Mutating a nanobody against fluoroacetyl-CoA thioesterase

The target is fluoroacetyl-CoA thioesterase from the Terrabacteria group.

Target sequence: MSVFATPALVGLMEKAALSSVEPLLEQGTTTVGTRVDVKHLAATPVGMTVVATSRLVEVDGKRLVFEVEARDNVDLVGMGIHERFIVKTESFIRRVEDKLPKN

Starting nanobody, numbered sequentially along the chain, as is the target: QVQLQESGGGLVQPGGSLRLSCAASGRISSTDMMSWFRQAPGKEREFVAVALGGGGKPFYADSVQGRFTVSRDDAKNTVYLQMNSLKPEDTAVYYCAIFGGWVSIADNPYWGQGTQVTVSA

Structure prediction before any mutation:
Amino acid sequence: MSVFATPALVGLMEKAALSSVEPLLEQGTTTVGTRVDVKHLAATPVGMTVVATSRLVEVDGKRLVFEVEARDNVDLVGMGIHERFIVKTESFIRRVEDKLPKN
Amino acid sequence: QVQLQESGGGLVQPGGSLRLSCAASGRISSTDMMSWFRQAPGKEREFVAVALGGGGKPFYADSVQGRFTVSRDDAKNTVYLQMNSLKPEDTAVYYCAIFGGWVSIADNPYWGQGTQVTVSA
């Protein structure tokens, strides 16, 4: 039997945190993930729905700290702490693109 | 199931102050985020300030940092925005919004109807 994998759980929690803070961001900014510290507490069969939620608990300059949880319809499946950092989208993309070989 | 009503808007001269209030009816948790947004004519709605749940430190947009103070009174289900050193660019309709404490990708905040703030000589 295939089960919902821990990397997928982390991805779902990250999406919840990213989406929850999007309305609070100034134009031209976004957040990037910087830390994940989560536990995978229960197995979920592939095909069963898992819902992740987040709560913004601390803002320190550009650093954001979230509590994150995930549940299927039976159990608390995961929980932990996630950190994101506010960046200017254009500047961040340019810095990332600078890593690529030039034509 | 949450209804929000802003008050305290008005016309004020540059350098002046206003205090906005937003009273919520219905069930509000101390873990909910209580926030302020604003929308100037022809612009998108933008974030102003948020009072985090659980006693967290407030967070402000850069444009208002040091001039505006958000606070909340959980016993009255009310969030306040103290606006000092007002500038013409602060002219907007101000909305309060309440985000649930635990938010999924599918959740939507509750919005108030807005109160007009006009800063003009």

All structures and changes in binding here come from prediction, not measurement.

W102L+V103L, a double mutation in the nanobody's CDR3, is predicted to weaken binding severely. In the starting design, W102 lies across the target's strand residues T53, S54, R55, E67, V68 and E69, while V103 touches the target's helix at S20 and pairs its backbone with that of S54. The mutant cannot be placed reliably. Leucine probably covers too little of the surface under the tryptophan, though the two mutations are not separated here.

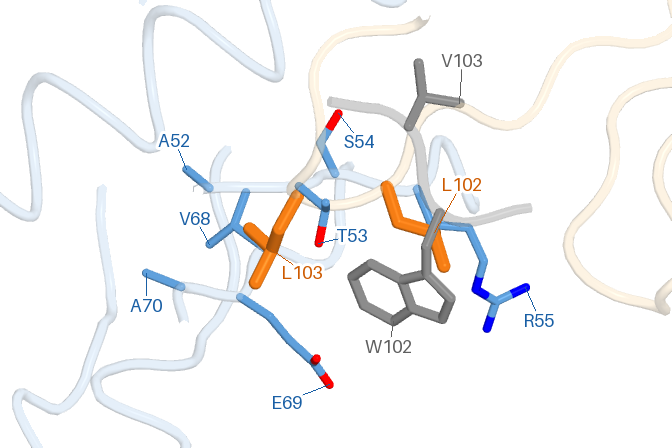
W102L+V103L overlaid on the earlier pose, with old side chains gray, new ones orange and target residues, including T53, R55 and E69, blue. In every panel, a dashed line is a polar contact in that particular model; the text counts only contacts that most of the models share.

With M33H+G53Y, computed binding goes down. M33 in CDR1 only grazes the target's L56, and G53 in CDR2 only grazes its R55. Aromatic rings could in principle build on such marginal contacts, but the model finds no convincing arrangement for the complex.

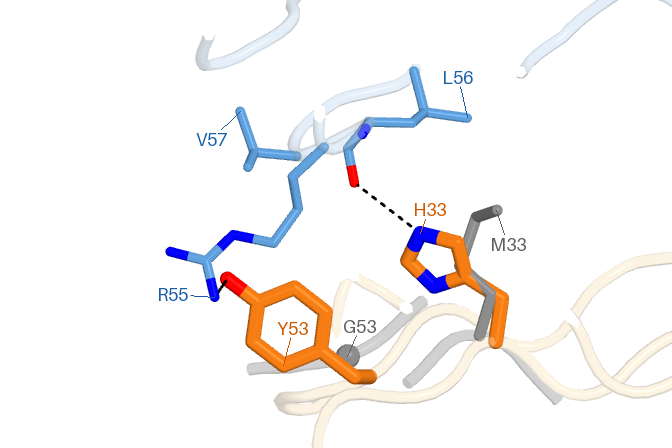
M33H+G53Y beside the target's R55, L56 and V57.

G53Y alone is expected to reduce affinity sharply, again with an uncertain pose. There may be no room for a ring beside the target's R55, or CDR2 may need glycine's backbone freedom. The tyrosine is enough to explain the previous loss, so that loss is no evidence against M33H.

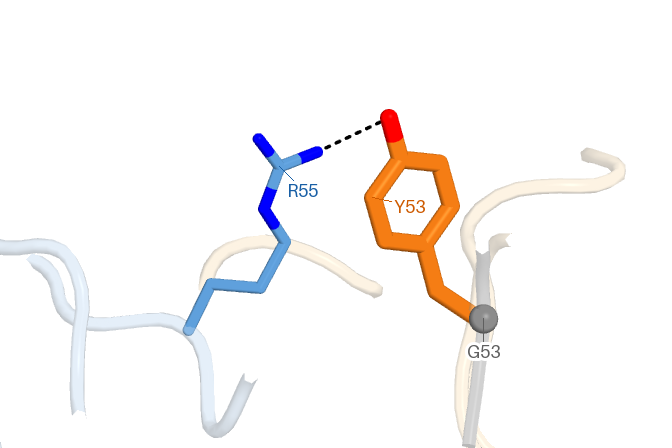
G53Y next to the target's R55.

V103D is predicted to destabilize the complex greatly. Valine rests against the target's S20 and makes the backbone hydrogen bond to S54, whereas the aspartate mutant has no dependable placement. A likely reason is the cost of stripping water from a carboxylate that gets no compensating charge in return.

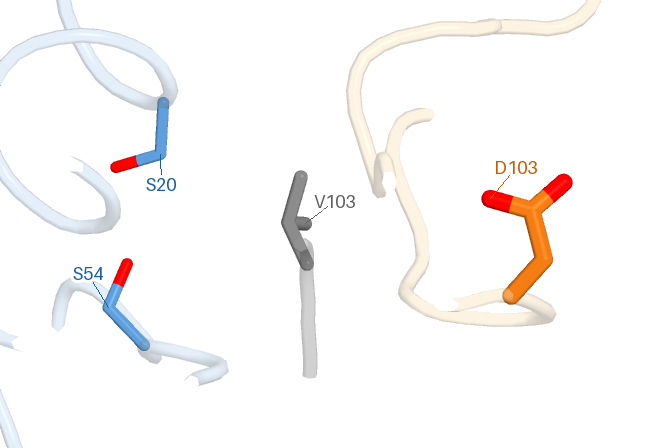
V103D superimposed on the earlier pose, with the target's S20 and S54.

F59Y+V103T leaves computed binding essentially unchanged. Tyrosine in CDR2 sits against the target's V59 just as phenylalanine does. Threonine gives up valine's contact with the target's S20 but keeps the backbone bond to S54. Together, then, these small, uncharged polar changes seem tolerated. Neither is kept, and the starting design remains the running best.

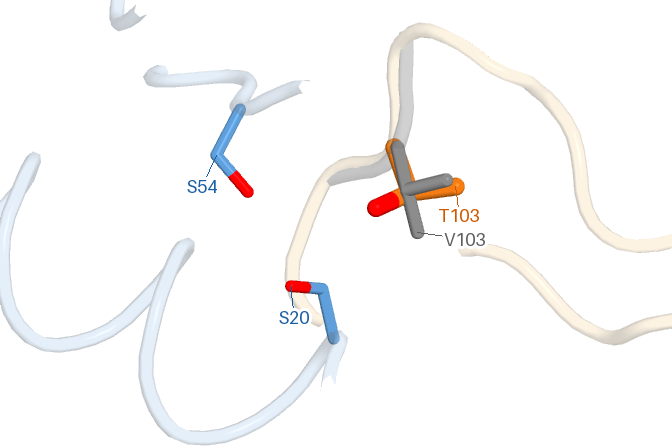
V103T with the target's S20 and S54.

Computed binding drops steeply for L52A+G101S. The nanobody's L52 makes a hydrophobic contact with the target's L56, and its G101 skims the target's S54 and R55. Alanine removes much of a nonpolar side chain, and serine adds atoms close to the strand. Either could be responsible, and the mutant's pose is too uncertain to decide.

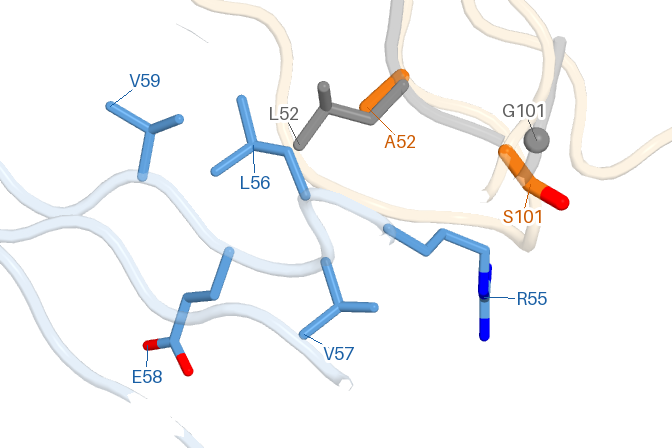
L52A+G101S laid over the earlier pose, along target residues R55 to V59.

T31S+L52K is predicted to weaken binding greatly, and it yields no trustworthy pose. T31 in CDR1 hardly reaches the target's R55, so serine looks like the milder change. I suspect the lysine, which puts a charge where leucine meets the target's L56. Both mutants that replace L52 fare badly, although each carries a second mutation.

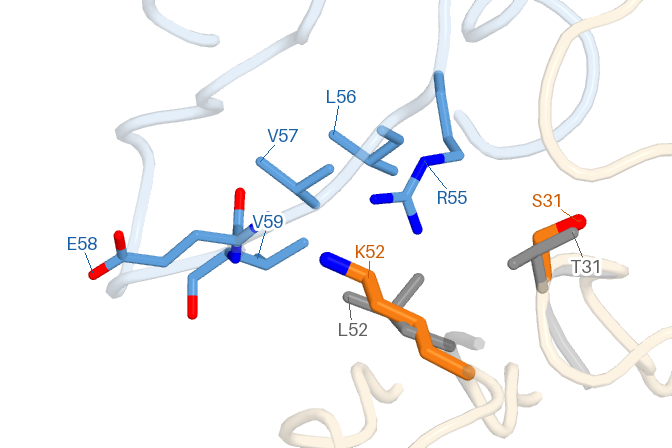
T31S+L52K overlaid on the earlier pose, near the target's R55, L56 and V59.

V103Y is predicted to strengthen binding. Valine reaches only S20 on the target's helix, but tyrosine extends along A16, S19 and S20 while preserving the backbone bond to S54. The gain plausibly comes from laying a broad ring over small side chains that leave room for it. This mutant becomes the running best.

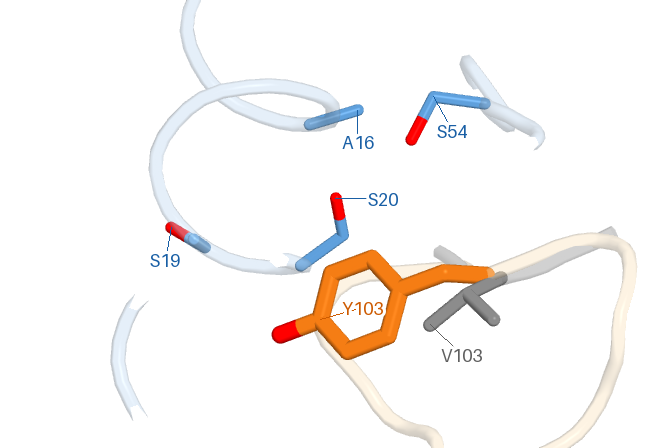
V103Y among the target's A16, S19, S20 and S54.

On that background, F59I is expected to reduce affinity markedly. The nanobody's phenylalanine leans on the target's V59, and with isoleucine the docking becomes unreliable. Being hydrophobic is evidently not enough at this position. The shorter, beta-branched side chain may have the wrong reach or shape.

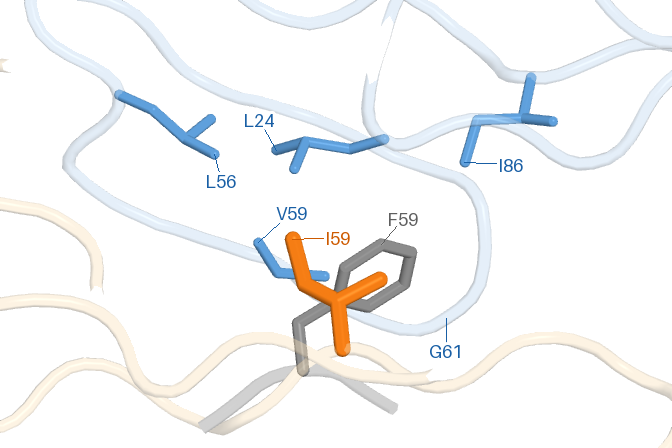
F59I with the target's L24, L56, V59 and I86.

Y103F+S104V sends computed binding far down and leaves the pose unresolved. The first mutation removes the hydroxyl from the ring lying on the target's A16, S19 and S20. The second puts a branched side chain where serine brushes the target's V51, A52 and T53. The hydroxyl may matter, or valine may disturb the neighboring backbone pairing, but this pair cannot tell us which.

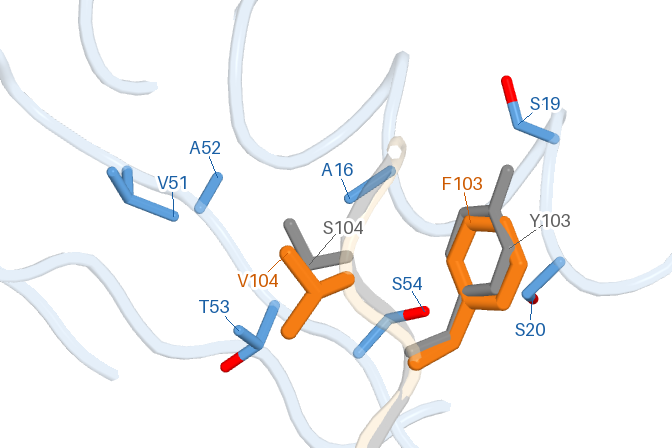
Y103F+S104V near the target's A16, S19, S20 and V51 to S54.

S104K is predicted to stabilize the complex. Serine's glancing approach to the target's V51, A52 and T53 gives way to a steady contact with V51. No salt bridge appears, so the benefit may come from lysine's long, unbranched hydrocarbon stem lying against the valine. S104K joins V103Y in the running best.

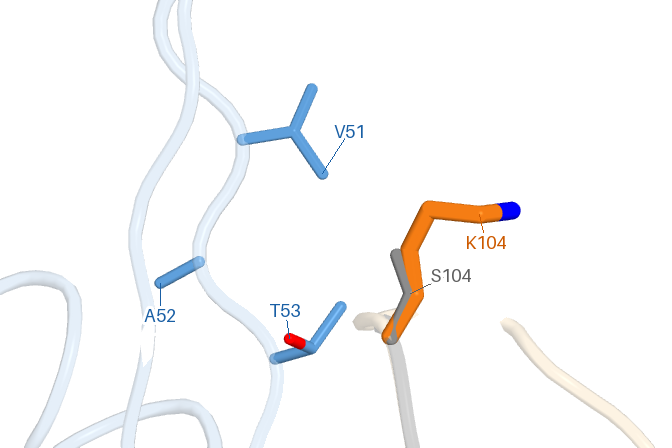
S104K alongside the target's V51, A52 and T53.

For P58L, computed binding falls a long way. This CDR2 proline has no lasting contact with the target, yet the mutant cannot be docked with confidence, so contacts do not explain the result. Proline restricts the backbone and may help hold its neighbors, including the nanobody's F59, in position.

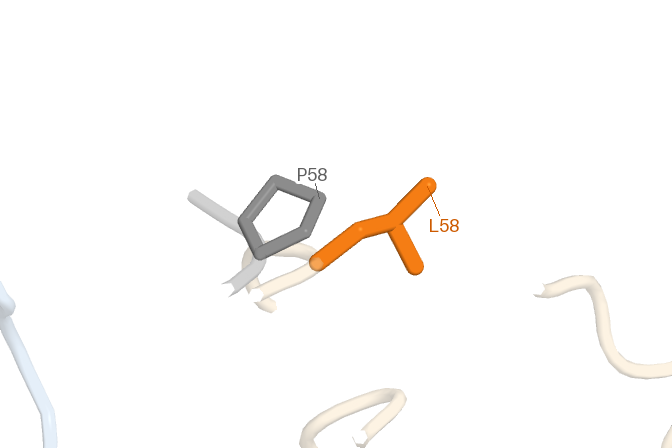
P58L, with no target residue near enough to be drawn.

I105D is expected to reduce affinity greatly. In the running best, this CDR3 isoleucine rests on K15 and A16 of the target's helix, while aspartate makes no persistent contact. One might expect an acid to pair with that lysine, but no such pair forms. The patch seems to act as a nonpolar surface, offering the lysine's stem and the alanine's methyl group.

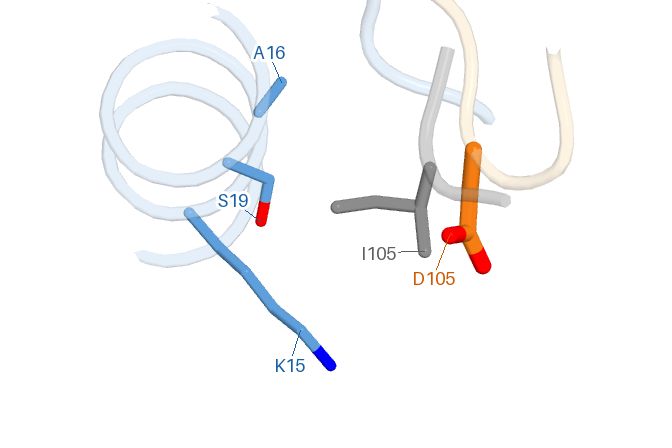
I105D by the target's K15, A16 and S19.

F99Y is predicted to destabilize the complex severely. F99 in CDR3 sits against the target's loop residues P23 and L24, and one added hydroxyl leaves the binding mode in doubt. Both partners have nonpolar side chains, so the hydroxyl may be crowded or buried without a hydrogen bond.

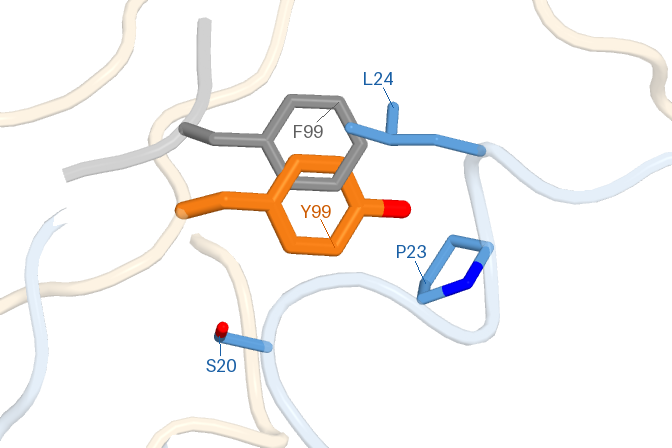
F99Y with the target's S20, P23 and L24.

With M33L+F59M, computed binding goes up. The nanobody's M33, which by now contacts the target's L24 and L56, becomes a leucine that only brushes L24. At binder position 59, methionine keeps the target's V59 and trades I86 for L24, perhaps because a flexible, unbranched chain can settle where isoleucine cannot. Elsewhere, the nanobody's F37 gains the target's L24, its L52 gains V59, and its K57 forms a salt bridge with D60. The improvement may lie in this wider adjustment, and neither mutation can be credited alone. Both enter the running best.

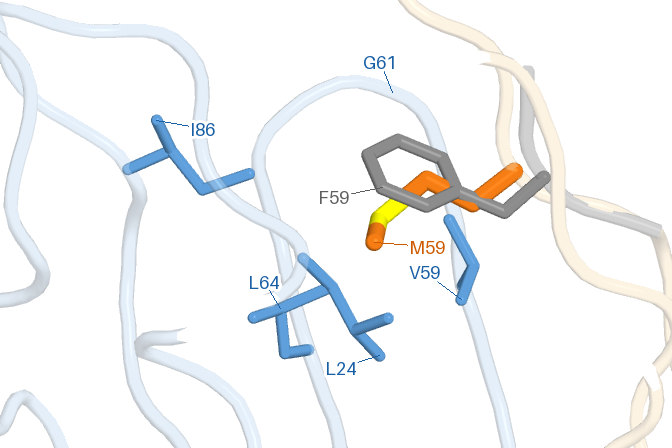
F59M among the target's L24, V59, L64 and I86.

T31M+A106G is expected to enhance affinity. The nanobody's T31 already lies against the target's R55 in the running best, and methionine does the same. Position 106 in CDR3 has no consistent contact as either alanine or glycine. The contacts therefore leave the gain unexplained, though a better fit along the arginine or a more relaxed loop is conceivable. Both mutations are carried forward.

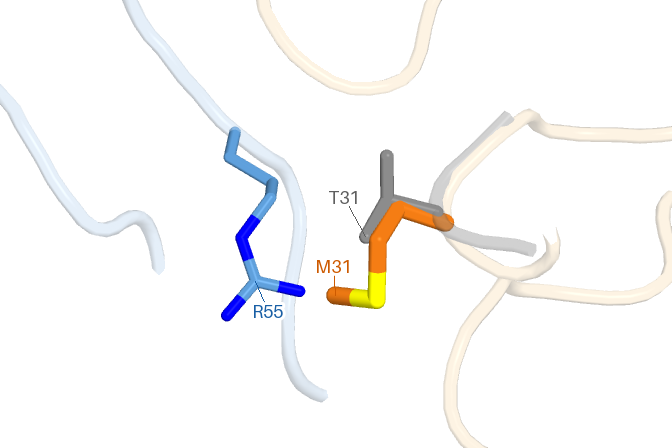
T31M beside the target's R55.

G101W is predicted to weaken binding substantially. Glycine passes lightly over the target's S54, R55 and L56, whereas tryptophan settles onto R55. The nanobody's V50 and L52 pick up the target's L24 and V57, respectively, but its M31 loses R55. The ring may displace the methionine or strain CDR3, and the new contacts evidently do not repay the cost.

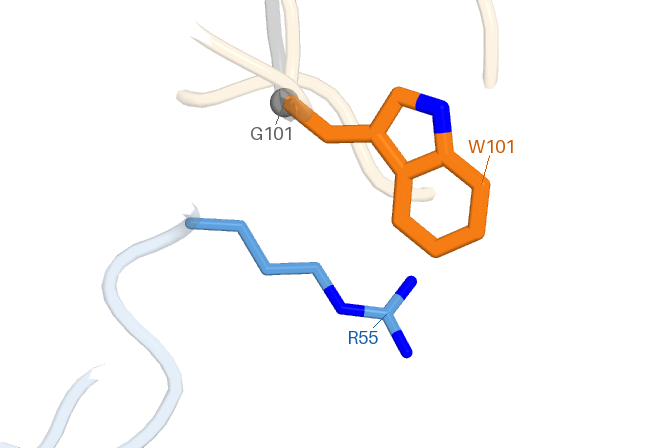
G101W and the target's R55.

Computed binding goes down with G100S+Y103L. Neither glycine nor serine at binder position 100 holds a contact with the target. Leucine keeps the backbone bond to the target's S54 and touches S20, but loses A16 and S19, and the salt bridge from the nanobody's K57 to the target's D60 also disappears. This retreat to a valine-like footprint fits the idea that covering the helix helps, although G100S may contribute. Neither mutation is kept.

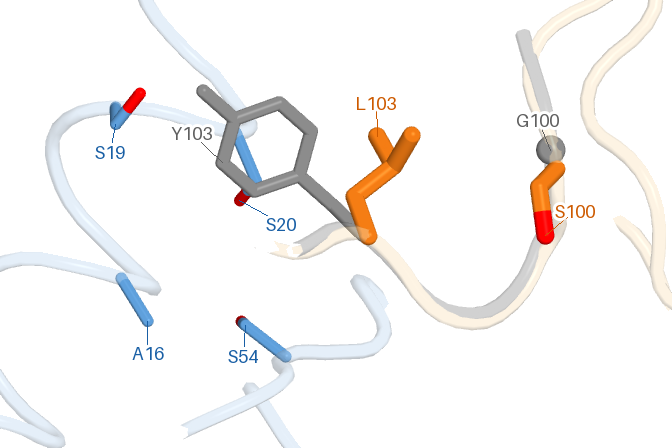
G100S+Y103L with the target's A16, S19, S20 and S54.

The best design overall is T31M+M33L+F59M+V103Y+S104K+A106G, and its computed binding is far above that of the starting nanobody.

Final sequence: QVQLQESGGGLVQPGGSLRLSCAASGRISSMDLMSWFRQAPGKEREFVAVALGGGGKPMYADSVQGRFTVSRDDAKNTVYLQMNSLKPEDTAVYYCAIFGGWYKIGDNPYWGQGTQVTVSA

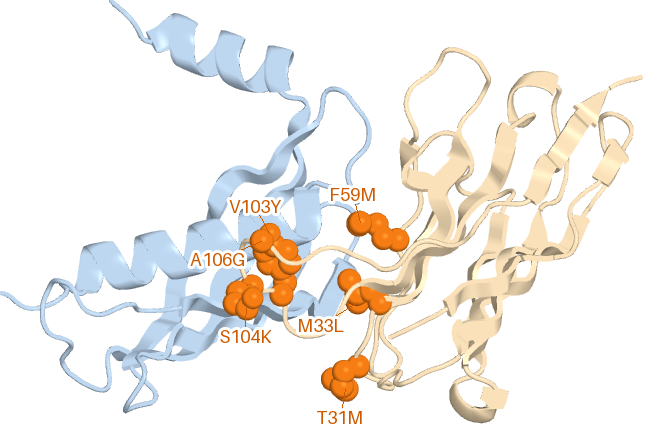
The whole final complex, with the target pale blue, the nanobody pale orange and side chains that differ from the start as orange spheres.

Against this target, the predictions favor a CDR3 that engages both the strands and the helix. That means tryptophan at 102 across the strands, a backbone hydrogen bond from 103 to the target's S54, and tyrosine at 103 over A16, S19 and S20. Lysine at 104 reaches the target's V51, and a nonpolar side chain at 105 covers K15 and A16. Of the gains, only V103Y and S104K are isolated by single mutations.

Around that core, the predictions favor hydrophobic cover for the target's P23 and L24, supplied by the nanobody's F37, F47 and F99, and for its L56 and V59, supplied by the nanobody's L52 and M59. Methionine at 59 is supported together with leucine at 33, and methionine at 31, on the target's R55, together with glycine at 106. The modelled polar links run from the nanobody's K57, E44 and D62 to the target's D60, Q27 and E26, respectively. None is probed by mutation, and the last is a backbone hydrogen bond that also brings like charges close.

The predictions argue against aspartate at binder positions 103 or 105, a hydroxyl on F99, isoleucine at 59, large rings in place of G53 or G101, and leucine in place of P58, even though that proline makes no steady contact. On the less direct evidence of double mutants, they also favor leaving W102 and L52 as they are.